# Fitting a Minibinder to a Thioredoxin-like Fold, One Replacement at a Time

The target is a thioredoxin-like fold domain-containing protein from the bacterium *Bergeyella zoohelcum*. The binder is an 82-residue minibinder with two helices followed by strands.

Target sequence: MKKIVFIFLMIFSLAPIKAQEKAELPLLVFLHTDWCQYCKLMKIKVLNDEFLKKHEQAIVFSEINPEKNQLKDFSTSLQHRLQVIYPYTDGMYSWAHAVGNANGELLFPTILIYDANHQLLFKHSGYVSQKDLVNILEKIK

Starting design: QEEREREEERRRRIRIAREFIEDVRRRAENGEDEESREDQRLISEISREQGLEEYTSPYFFFDREGEQILSYERVYRAPRRQ

Predicted starting complex, target first:
Amino acid sequence: MKKIVFIFLMIFSLAPIKAQEKAELPLLVFLHTDWCQYCKLMKIKVLNDEFLKKHEQAIVFSEINPEKNQLKDFSTSLQHRLQVIYPYTDGMYSWAHAVGNANGELLFPTILIYDANHQLLFKHSGYVSQKDLVNILEKIK
Amino acid sequence: QEEREREEERRRRIRIAREFIEDVRRRAENGEDEESREDQRLISEISREQGLEEYTSPYFFFDREGEQILSYERVYRAPRRQ
């Protein structure tokens, strides 16, 4: 009697875990540098506190300076996600160039949007208005 | 069955990209949107300081296999002086 109940509880406990895979939110990546004036404008006009707070339940936001950041600067979960998107082998600049180039050239700013399955949906090299960014986020839901 | 679903998703992505591009084009042509006018002015100031007559900003759209399905190039030109 006790052995059967114990085994049943162990089996019952495992079944819900299999069925409960949490969905990841889309990832919005902002590639920028300290010298980039268009990037500074985007932080003020587009990727401001109001925007980030409004979308905090809809996206994961990752601000990356490929010239200064190292992979370890990010949360453990984000580190893993960035590596799934593209293998991290030769530093953050090499990673950013691989995923964010426009016809072989990495320009700043760059916006990348990945879906919950880590597939690239949208890439933009240059300034994007807040209305345009909100629009694409709404269309890819 | 899988091929059909992939093709349906690709068509959906193309539709989204075309709708987005049309929205961007419409806002650029209208010029009456306060955000668009302010963005145009600020971008033009930065471009002028860097010696550029125009600023080109490409968009790229992809399917779930990572293949590019559409692209669009937004151009911001400095307004002429009065």
């Amino acid at each position: 009697m006790k052995k059967i109940v114990f085994i049943f509880l162990m089996i019952f406990s495992l079944a819900p875990i299999k069925a409960q895979e949490k969905a990841e939110l889309p990832l919005l990546v902002f590639l920028h540098t300290d010298w980039c004036q268009y990037c500074k404008l985007m932080k003020i006009k587009v990727l401001n506190d109001e925007f980030l707070k409004k979308h905090e339940q809809a996206i994961v936001f990752s601000e990356i300076n490929p010239e200064k950041n190292q992979l370890k600067d990010f949360s453990t979960s984000l580190q893993h996600r960035l590596q799934v998107i593209y293998p991290y082998t030769d530093g953050m600049y090499s990673w950013a160039h691989a995923v964010g180039n426009a016809n072989g050239e990495l320009l700043f700013p760059t916006i990348l949007i990945y879906d919950a399955n880590h597939q690239l949906l949208f890439k933009h090299s240059g300034y994007v208005s807040q209305k345009d960014l909100v629009n694409i986020l709404e269309k890819i839901k | 069955q899988e091929e059909r679903e992939r093709e349906e998703e690709r068509r959906r992505r193309i539709r989204i990209a075309r709708e987005f591009i049309e929205d961007v084009r419409r806002r650029a042509e209208n010029g009456e949107d306060e955000e668009s006018r302010e963005d145009q002015r600020l971008i033009s100031e930065i471009s002028r300081e860097q010696g550029l007559e125009e600023y080109t900003s490409p968009y790229f759209f992809f399917d779930r296999e990572g293949e590019q399905i559409l692209s669009y190039e937004r151009v911001y030109r400095a307004p002429r002086r009065q």

The starting design sat across three neighboring parts of the target. Its strand 1 (around residues 55 to 62) paired with the target strand containing L121 to S125. Helix 1 lay along the target's C-terminal helix, where F20 packed on F122, D132, N135, I136 and K139, while E19 and D23 formed salt bridges with K139. Helix 2 reached a patch made of Q37, Y38, L41 and Y127. At its start, D33 and E35 met K131.

Each design below carried two replacements on the best design so far, called the baseline. A design became the new baseline only if it was predicted to beat the old one. Both the structures and the effects on binding are computed from models, and none of it has been tested in the laboratory.

Design 1. The replacements were Y55->S and Y76->I. In the baseline, Y55 on strand 1 packed on target residues Y38, G126 and Y127, and its side chain hydrogen-bonded to the backbone of Y127. Y76 on strand 2 only brushed Y127. Predicted affinity was lower, so the baseline stayed. I76 gained packing on H124, G126 and Y127, but S55 made no lasting contact. Serine is probably too small to fill the space the tyrosine ring had occupied.

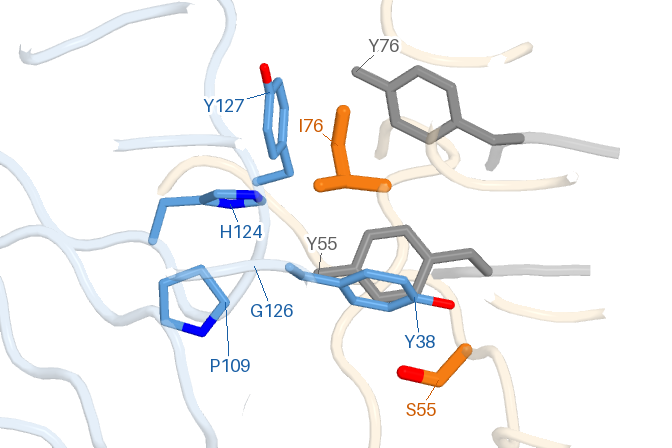
Close-up of Y55->S and Y76->I, with the old side chains in gray, the new ones in orange and target residues Y38, P109, H124, G126 and Y127 in blue. Here and below, any dashes link polar atoms that lie close in one sampled model; the text follows the consensus of the predictions, so the two can differ.

Design 2. Here D33->L was combined with E35->S. D33, in the loop before helix 2, formed a salt bridge with K131. E35, at the start of that helix, packed on K131 and hydrogen-bonded through its side chain to the backbone of Q130 and K131. The design scored far below the baseline, which was kept. The model settled on no reliable binding arrangement, so there are no new contacts to read. A likely factor is that both replacements removed negative charge facing a lysine.

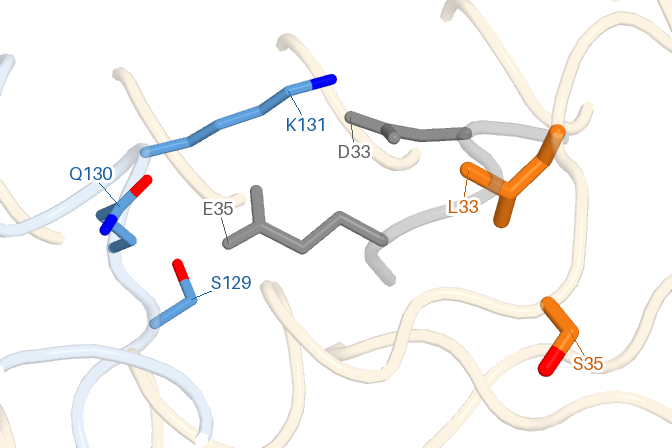
Close-up of D33->L and E35->S, laid onto the earlier design's pose, with target residues S129, Q130 and K131.

Design 3. F20->K changed the large aromatic residue of helix 1 that packed on F122, D132, N135, I136 and K139. S47->I changed a helix 2 serine that hydrogen-bonded to Y38. The pair was strongly disfavored by the calculation, and the baseline did not change. Again the binding pose could not be trusted. Lysine probably suits this site poorly because it puts a positive charge where an aromatic ring had met F122 and I136, with K139 close by.

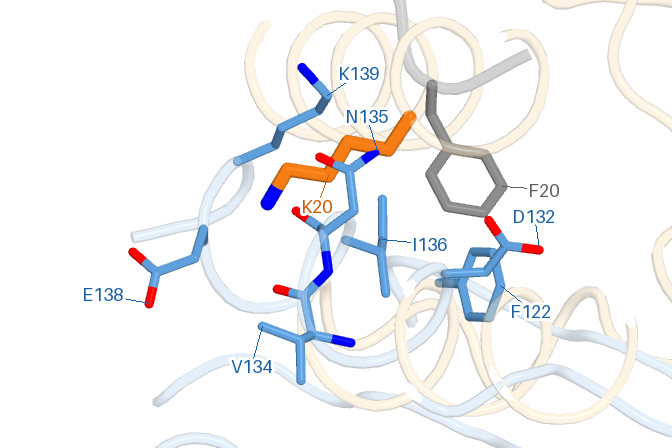
Close-up of F20->K, laid onto the earlier design's pose, with target residues F122, D132, V134, N135, I136, E138 and K139.

Design 4. F20 was replaced again, this time as F20->R, together with R64->D. F20 had the same broad packing as before, while R64, in the loop after strand 1, only grazed D115, N117 and Q119. This design was predicted to bind much worse, and the baseline held. No dependable pose emerged. Arginine can reach D132, but it is charged and cannot replace the greasy packing on F122 and I136, which may be the problem.

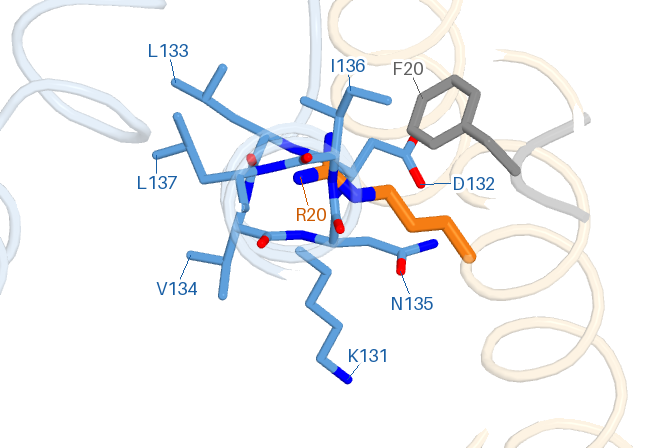
Close-up of F20->R, laid onto the earlier design's pose, with target residues K131, D132, L133, V134, N135, I136 and L137.

Design 5. I46->L altered a helix 2 residue that packed on Q37, Y38 and L41, and Y55->A removed the strand 1 tyrosine that held Y38, G126 and Y127. The result was expected to be a far weaker binder, so the baseline remained. L46 kept Q37 and Y38 but lost L41, and A55 touched nothing steadily. Elsewhere, E19 lost its salt bridge with K139 and D33 lost its own with K131. The loss of the aromatic ring at 55 is a plausible contributor, as alanine is far smaller.

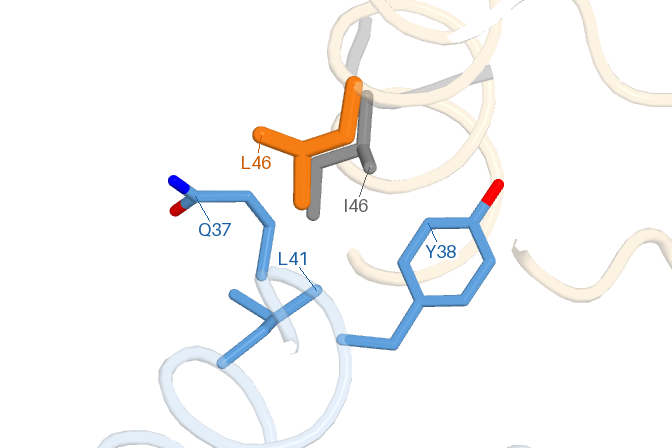
Close-up of I46->L, with target residues Q37, Y38 and L41.

Design 6. D23->E lengthened a helix 1 side chain that hydrogen-bonded to N135 and formed a salt bridge with K139. F60->Y added a hydroxyl to a strand 1 residue that packed on A102 and K123 and paired with K123 through its backbone. Predicted affinity was much lower, and the baseline stayed in place. E23 only skimmed N135 and lost K139. Y60 kept K123 but not A102. Glutamate has the same charge as aspartate, so its extra length may be what fits badly.

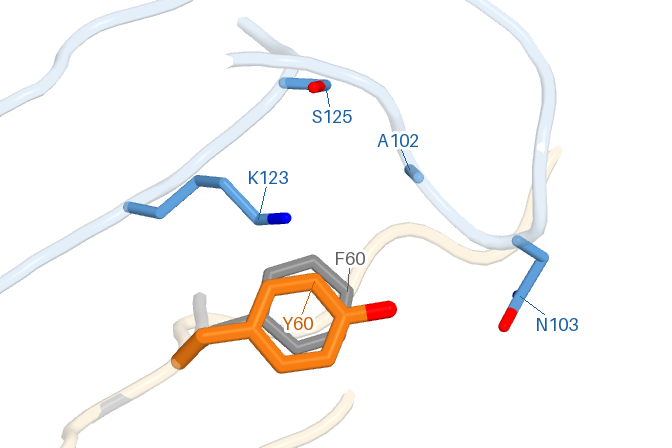
Close-up of F60->Y in the design that also carried D23->E, with target residues A102, N103, K123 and S125.

Design 7. D23->P replaced the same partner of N135 and K139, and F62->V trimmed a strand 1 aromatic that packed on L120 and K123 while its backbone paired with L121. The calculation ranked this design far below the baseline, which was retained. It gave no pose firm enough to interpret. Proline has no charge to offer K139, and that may have contributed.

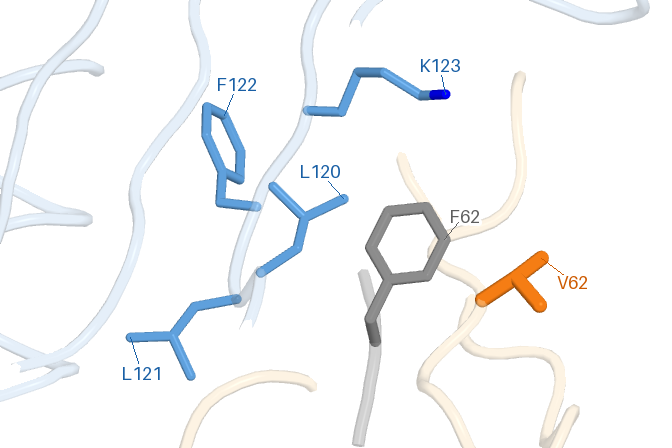
Close-up of F62->V, laid onto the earlier design's pose, with target residues L120, L121, F122 and K123.

Design 8. F60->Y returned, now with P79->R. F60 packed on A102 and K123, and P79, in a loop, had no steady contact with the target. The design was predicted to bind worse, so it was not carried forward. Y60 kept its backbone pairing and its packing on K123 but lost A102, while R79 merely grazed L107. Y59 gained a hydrogen bond to D132, but E19 lost its salt bridge with K139 and F20 its packing on F122. Weaker contacts along helix 1 may explain the drop.

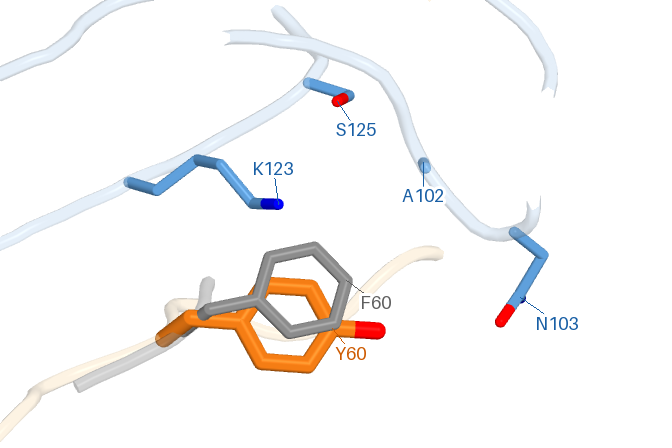
Close-up of F60->Y in the design that also carried P79->R, with target residues A102, N103, K123 and S125.

Design 9. D23->L put a greasy side chain where aspartate had met N135 and K139, and E49->D shortened a helix 2 residue that just reached Q37. It came out as a much weaker predicted binder, leaving the baseline as it was. The modeled pose was too uncertain to yield contacts. Leucine can neither hydrogen-bond to N135 nor pair with the charge on K139, a likely handicap.

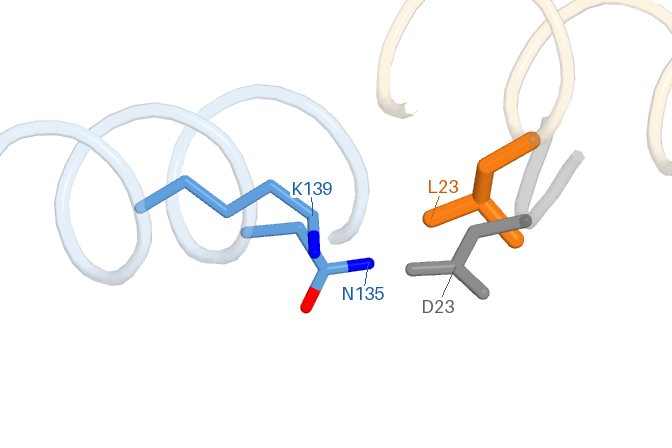
Close-up of D23->L, with target residues N135 and K139.

Design 10. F60->Y was combined with E32->D, a change in the loop between the helices at a residue with no steady target contact. F60 had its usual place against A102 and K123. The design scored far below the baseline, which again stayed. D32 still touched nothing, and Y60 kept K123 but not A102. On the other side of the interface, L42 lost K45, I46 lost Q37 and Y55 lost Y38. The contacts do not show why two such mild replacements would cost so much.

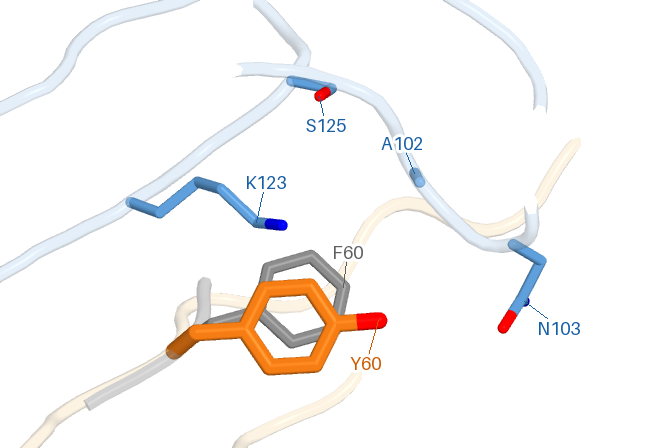
Close-up of F60->Y in the design that also carried E32->D, with target residues A102, N103, K123 and S125.

Design 11. E19->R reversed the charge of the helix 1 residue that formed a salt bridge with K139. I46->T swapped the greasy residue on Q37, Y38 and L41 for a smaller, more polar one. The pair was disfavored by the calculation, and the baseline was unchanged. R19 still lay against K139, but two positive charges now faced each other, a probable penalty. T46 kept only Y38.

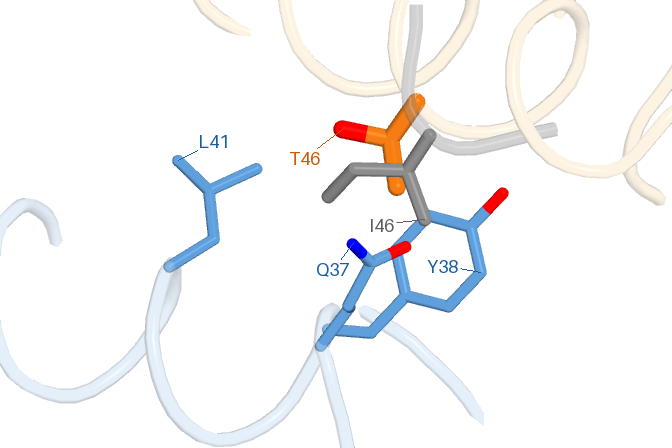
Close-up of I46->T, with target residues Q37, Y38 and L41.

Design 12. F60->Y was paired with R64->P. F60 packed on A102 and K123, and R64 only grazed D115, N117 and Q119. Predicted affinity was higher, and this design became the new baseline. Y60 now kept both A102 and K123 as well as its backbone pairing, and the backbone of P64 hydrogen-bonded to Q119. E19 lost its salt bridge with K139. Since F60->Y had fared worse with other partners, R64->P may have helped, but it was never tried alone.

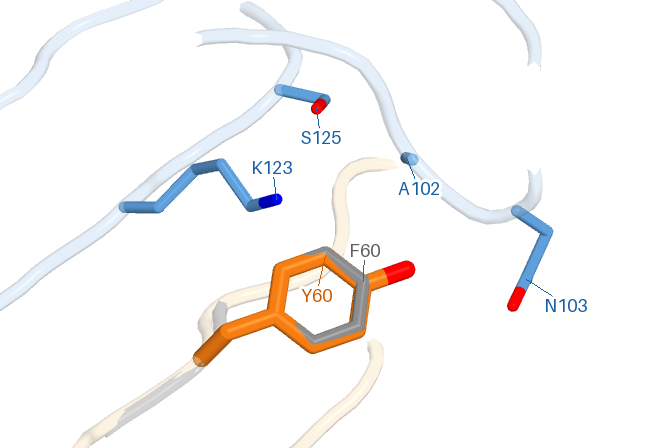
Close-up of F60->Y in the design that also carried R64->P, with target residues A102, N103, K123 and S125.

Design 13. On the new baseline, F61->K replaced a strand 1 aromatic that packed on F122, and Q50->E changed a helix 2 residue that brushed Q37 and Y38. The design was predicted to bind far worse, and the baseline was kept. No credible pose was found. A charged lysine is a poor substitute for a greasy ring against F122, which is the likeliest difficulty.

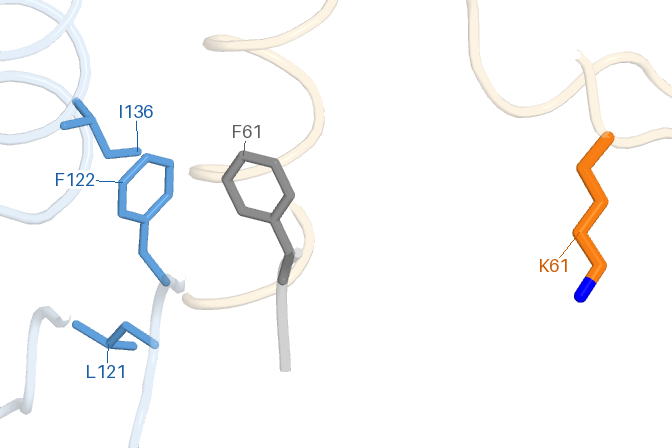
Close-up of F61->K, laid onto the earlier design's pose, with target residues L121, F122 and I136.

Design 14. E35->L removed the acid that packed on K131 and hydrogen-bonded to the backbone of Q130. I43->V shortened a helix 2 residue that packed on Y127. This was expected to be a much weaker binder, so the baseline stood. The binder shifted on the target: L35 packed on Y38 and Y127 instead, V43 moved to Y38, and D33 lost its salt bridge with K131. Leucine's preference for greasy surroundings over a lysine may have favored the shift.

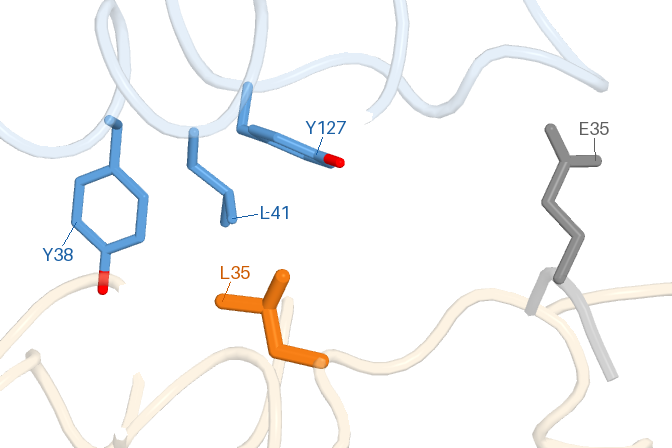
Close-up of E35->L, with the old binder laid onto the new pose and target residues Y38, L41 and Y127.

Design 15. E35->Q kept nearly the same size at position 35 but removed the charge next to K131. P64->L changed the loop residue whose backbone hydrogen-bonded to Q119. The design ranked far below the baseline and was dropped. The model offered no reliable pose. Losing the negative charge near K131 is a reasonable suspect, though P64->L may share the blame.

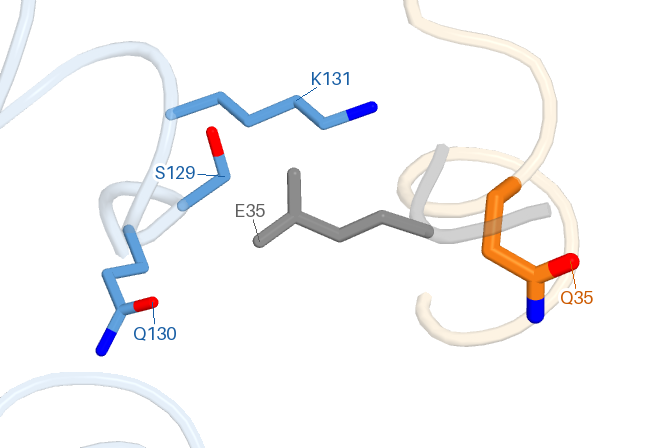
Close-up of E35->Q, laid onto the earlier design's pose, with target residues S129, Q130 and K131.

Design 16. I46->Y placed a ring where isoleucine had packed on Q37, Y38 and L41, and P64->T altered the loop residue bonded through its backbone to Q119. It was heavily disfavored by the calculation, leaving the baseline in place. T64 kept the backbone hydrogen bond, but Y46 kept only Y38, and Y55 lost Y38, G126 and its bond to the backbone of Y127. Tyrosine is bulkier than isoleucine and may have crowded this patch.

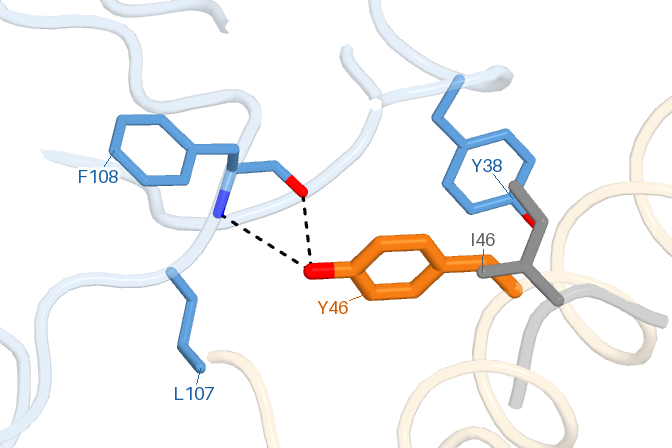
Close-up of I46->Y, with the old binder laid onto the new pose and target residues Y38, L107 and F108.

Design 17. E19->M neutralized the helix 1 residue packed on K139, and L52->N changed a loop residue that only brushed Y38. Predicted affinity was much lower, and the baseline remained. M19 still packed on K139, while N52 touched nothing steadily. F20 lost F122 and K139, and D39 lost a salt bridge with K45. Methionine has no charge to pair with K139, which may be part of the cost.

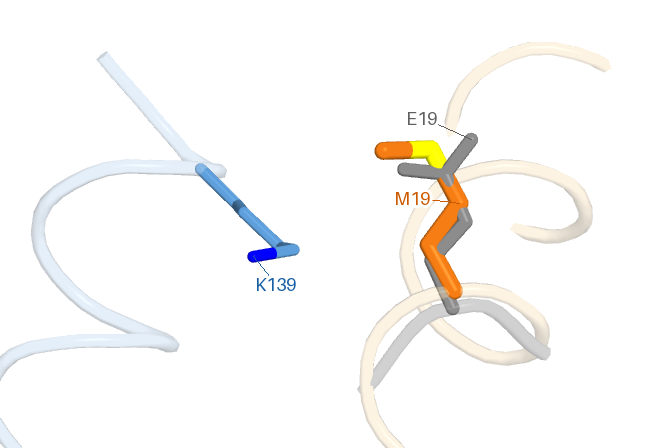
Close-up of E19->M, with target residue K139.

Design 18. I16->W enlarged a helix 1 residue that packed on K139, and E35->Y replaced the acid beside Q130 and K131. The design was predicted to bind far worse and was not carried forward. W16 did gain packing on I136 and I140 while keeping K139, but the whole pose shifted. Y35 turned to Y127, R12 lost its hydrogen bonds to the backbone of I140 and K141, and F20 lost F122. The large tryptophan may have displaced helix 1, so its extra contact came at a price.

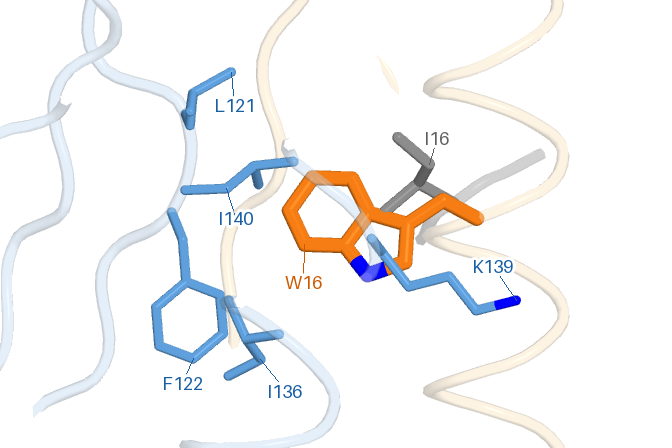
Close-up of I16->W, with target residues L121, F122, I136, K139 and I140.

Design 19. P58->Y and F62->Y both changed strand 1. The backbone of P58 hydrogen-bonded to H124 and paired with S125, and its side chain packed on S125. F62 packed on L120 and K123, with its backbone paired to L121. The design scored above the baseline and replaced it. Y58 and Y62 kept all those contacts, and Y62 added a hydrogen bond to K123. E19 regained its salt bridge with K139, although P64 lost its bond to Q119. Tyrosine keeps the aromatic ring and adds a polar group, which probably suits K123, but the two replacements were not separated.

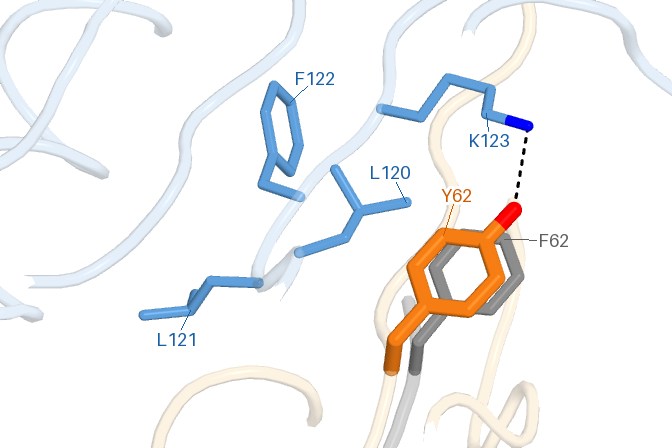
Close-up of F62->Y, with target residues L120, L121, F122 and K123.

The last design was the best overall. It carries P58->Y, F60->Y, F62->Y and R64->P, and is predicted to bind far better than the starting design, with a confidently modeled interface.

Final design: QEEREREEERRRRIRIAREFIEDVRRRAENGEDEESREDQRLISEISREQGLEEYTSYYYFYDPEGEQILSYERVYRAPRRQ

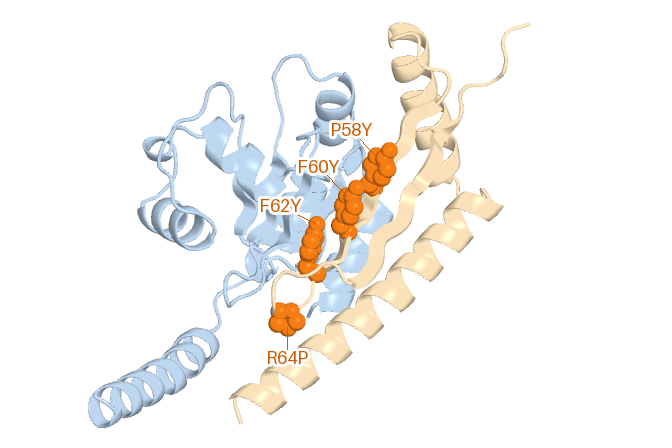
The whole final complex, with the target in pale blue, the binder in pale orange and the side chains that differ from the start as orange spheres.

What does this target want from a binder? The predictions favor a strand laid along L121 to S125, with aromatic side chains on it. F61 packs on F122, and a lysine there, tried with a second change, fared badly. At 62, tyrosine reaches K123 and came out ahead, while the smaller valine did not, each alongside another replacement. Tyrosine at 60 is less certain: it succeeded only together with R64->P. Y55 should stay large and aromatic, since serine and alanine both lost its contacts with Y38 and Y127.

The target's C-terminal helix favors a mix of greasy and acidic partners. F20 fills the space around F122 and I136, and neither lysine nor arginine replaced it well. E19 and D23 answer K139, and no substitute tried at either position did better. E35 does the same job at K131 and Q130, where serine, leucine, glutamine and tyrosine all ranked far lower. On helix 2, I46 suits Q37, Y38 and L41 better than leucine, threonine or tyrosine did.

The predictions therefore advise against positive charge facing K139, lost acids near K131 and K139, small residues in place of aromatics, and bulk that shifts the pose. Because every design paired two replacements, each of these lessons is a strong hint at most, awaiting single replacements and a real binding experiment.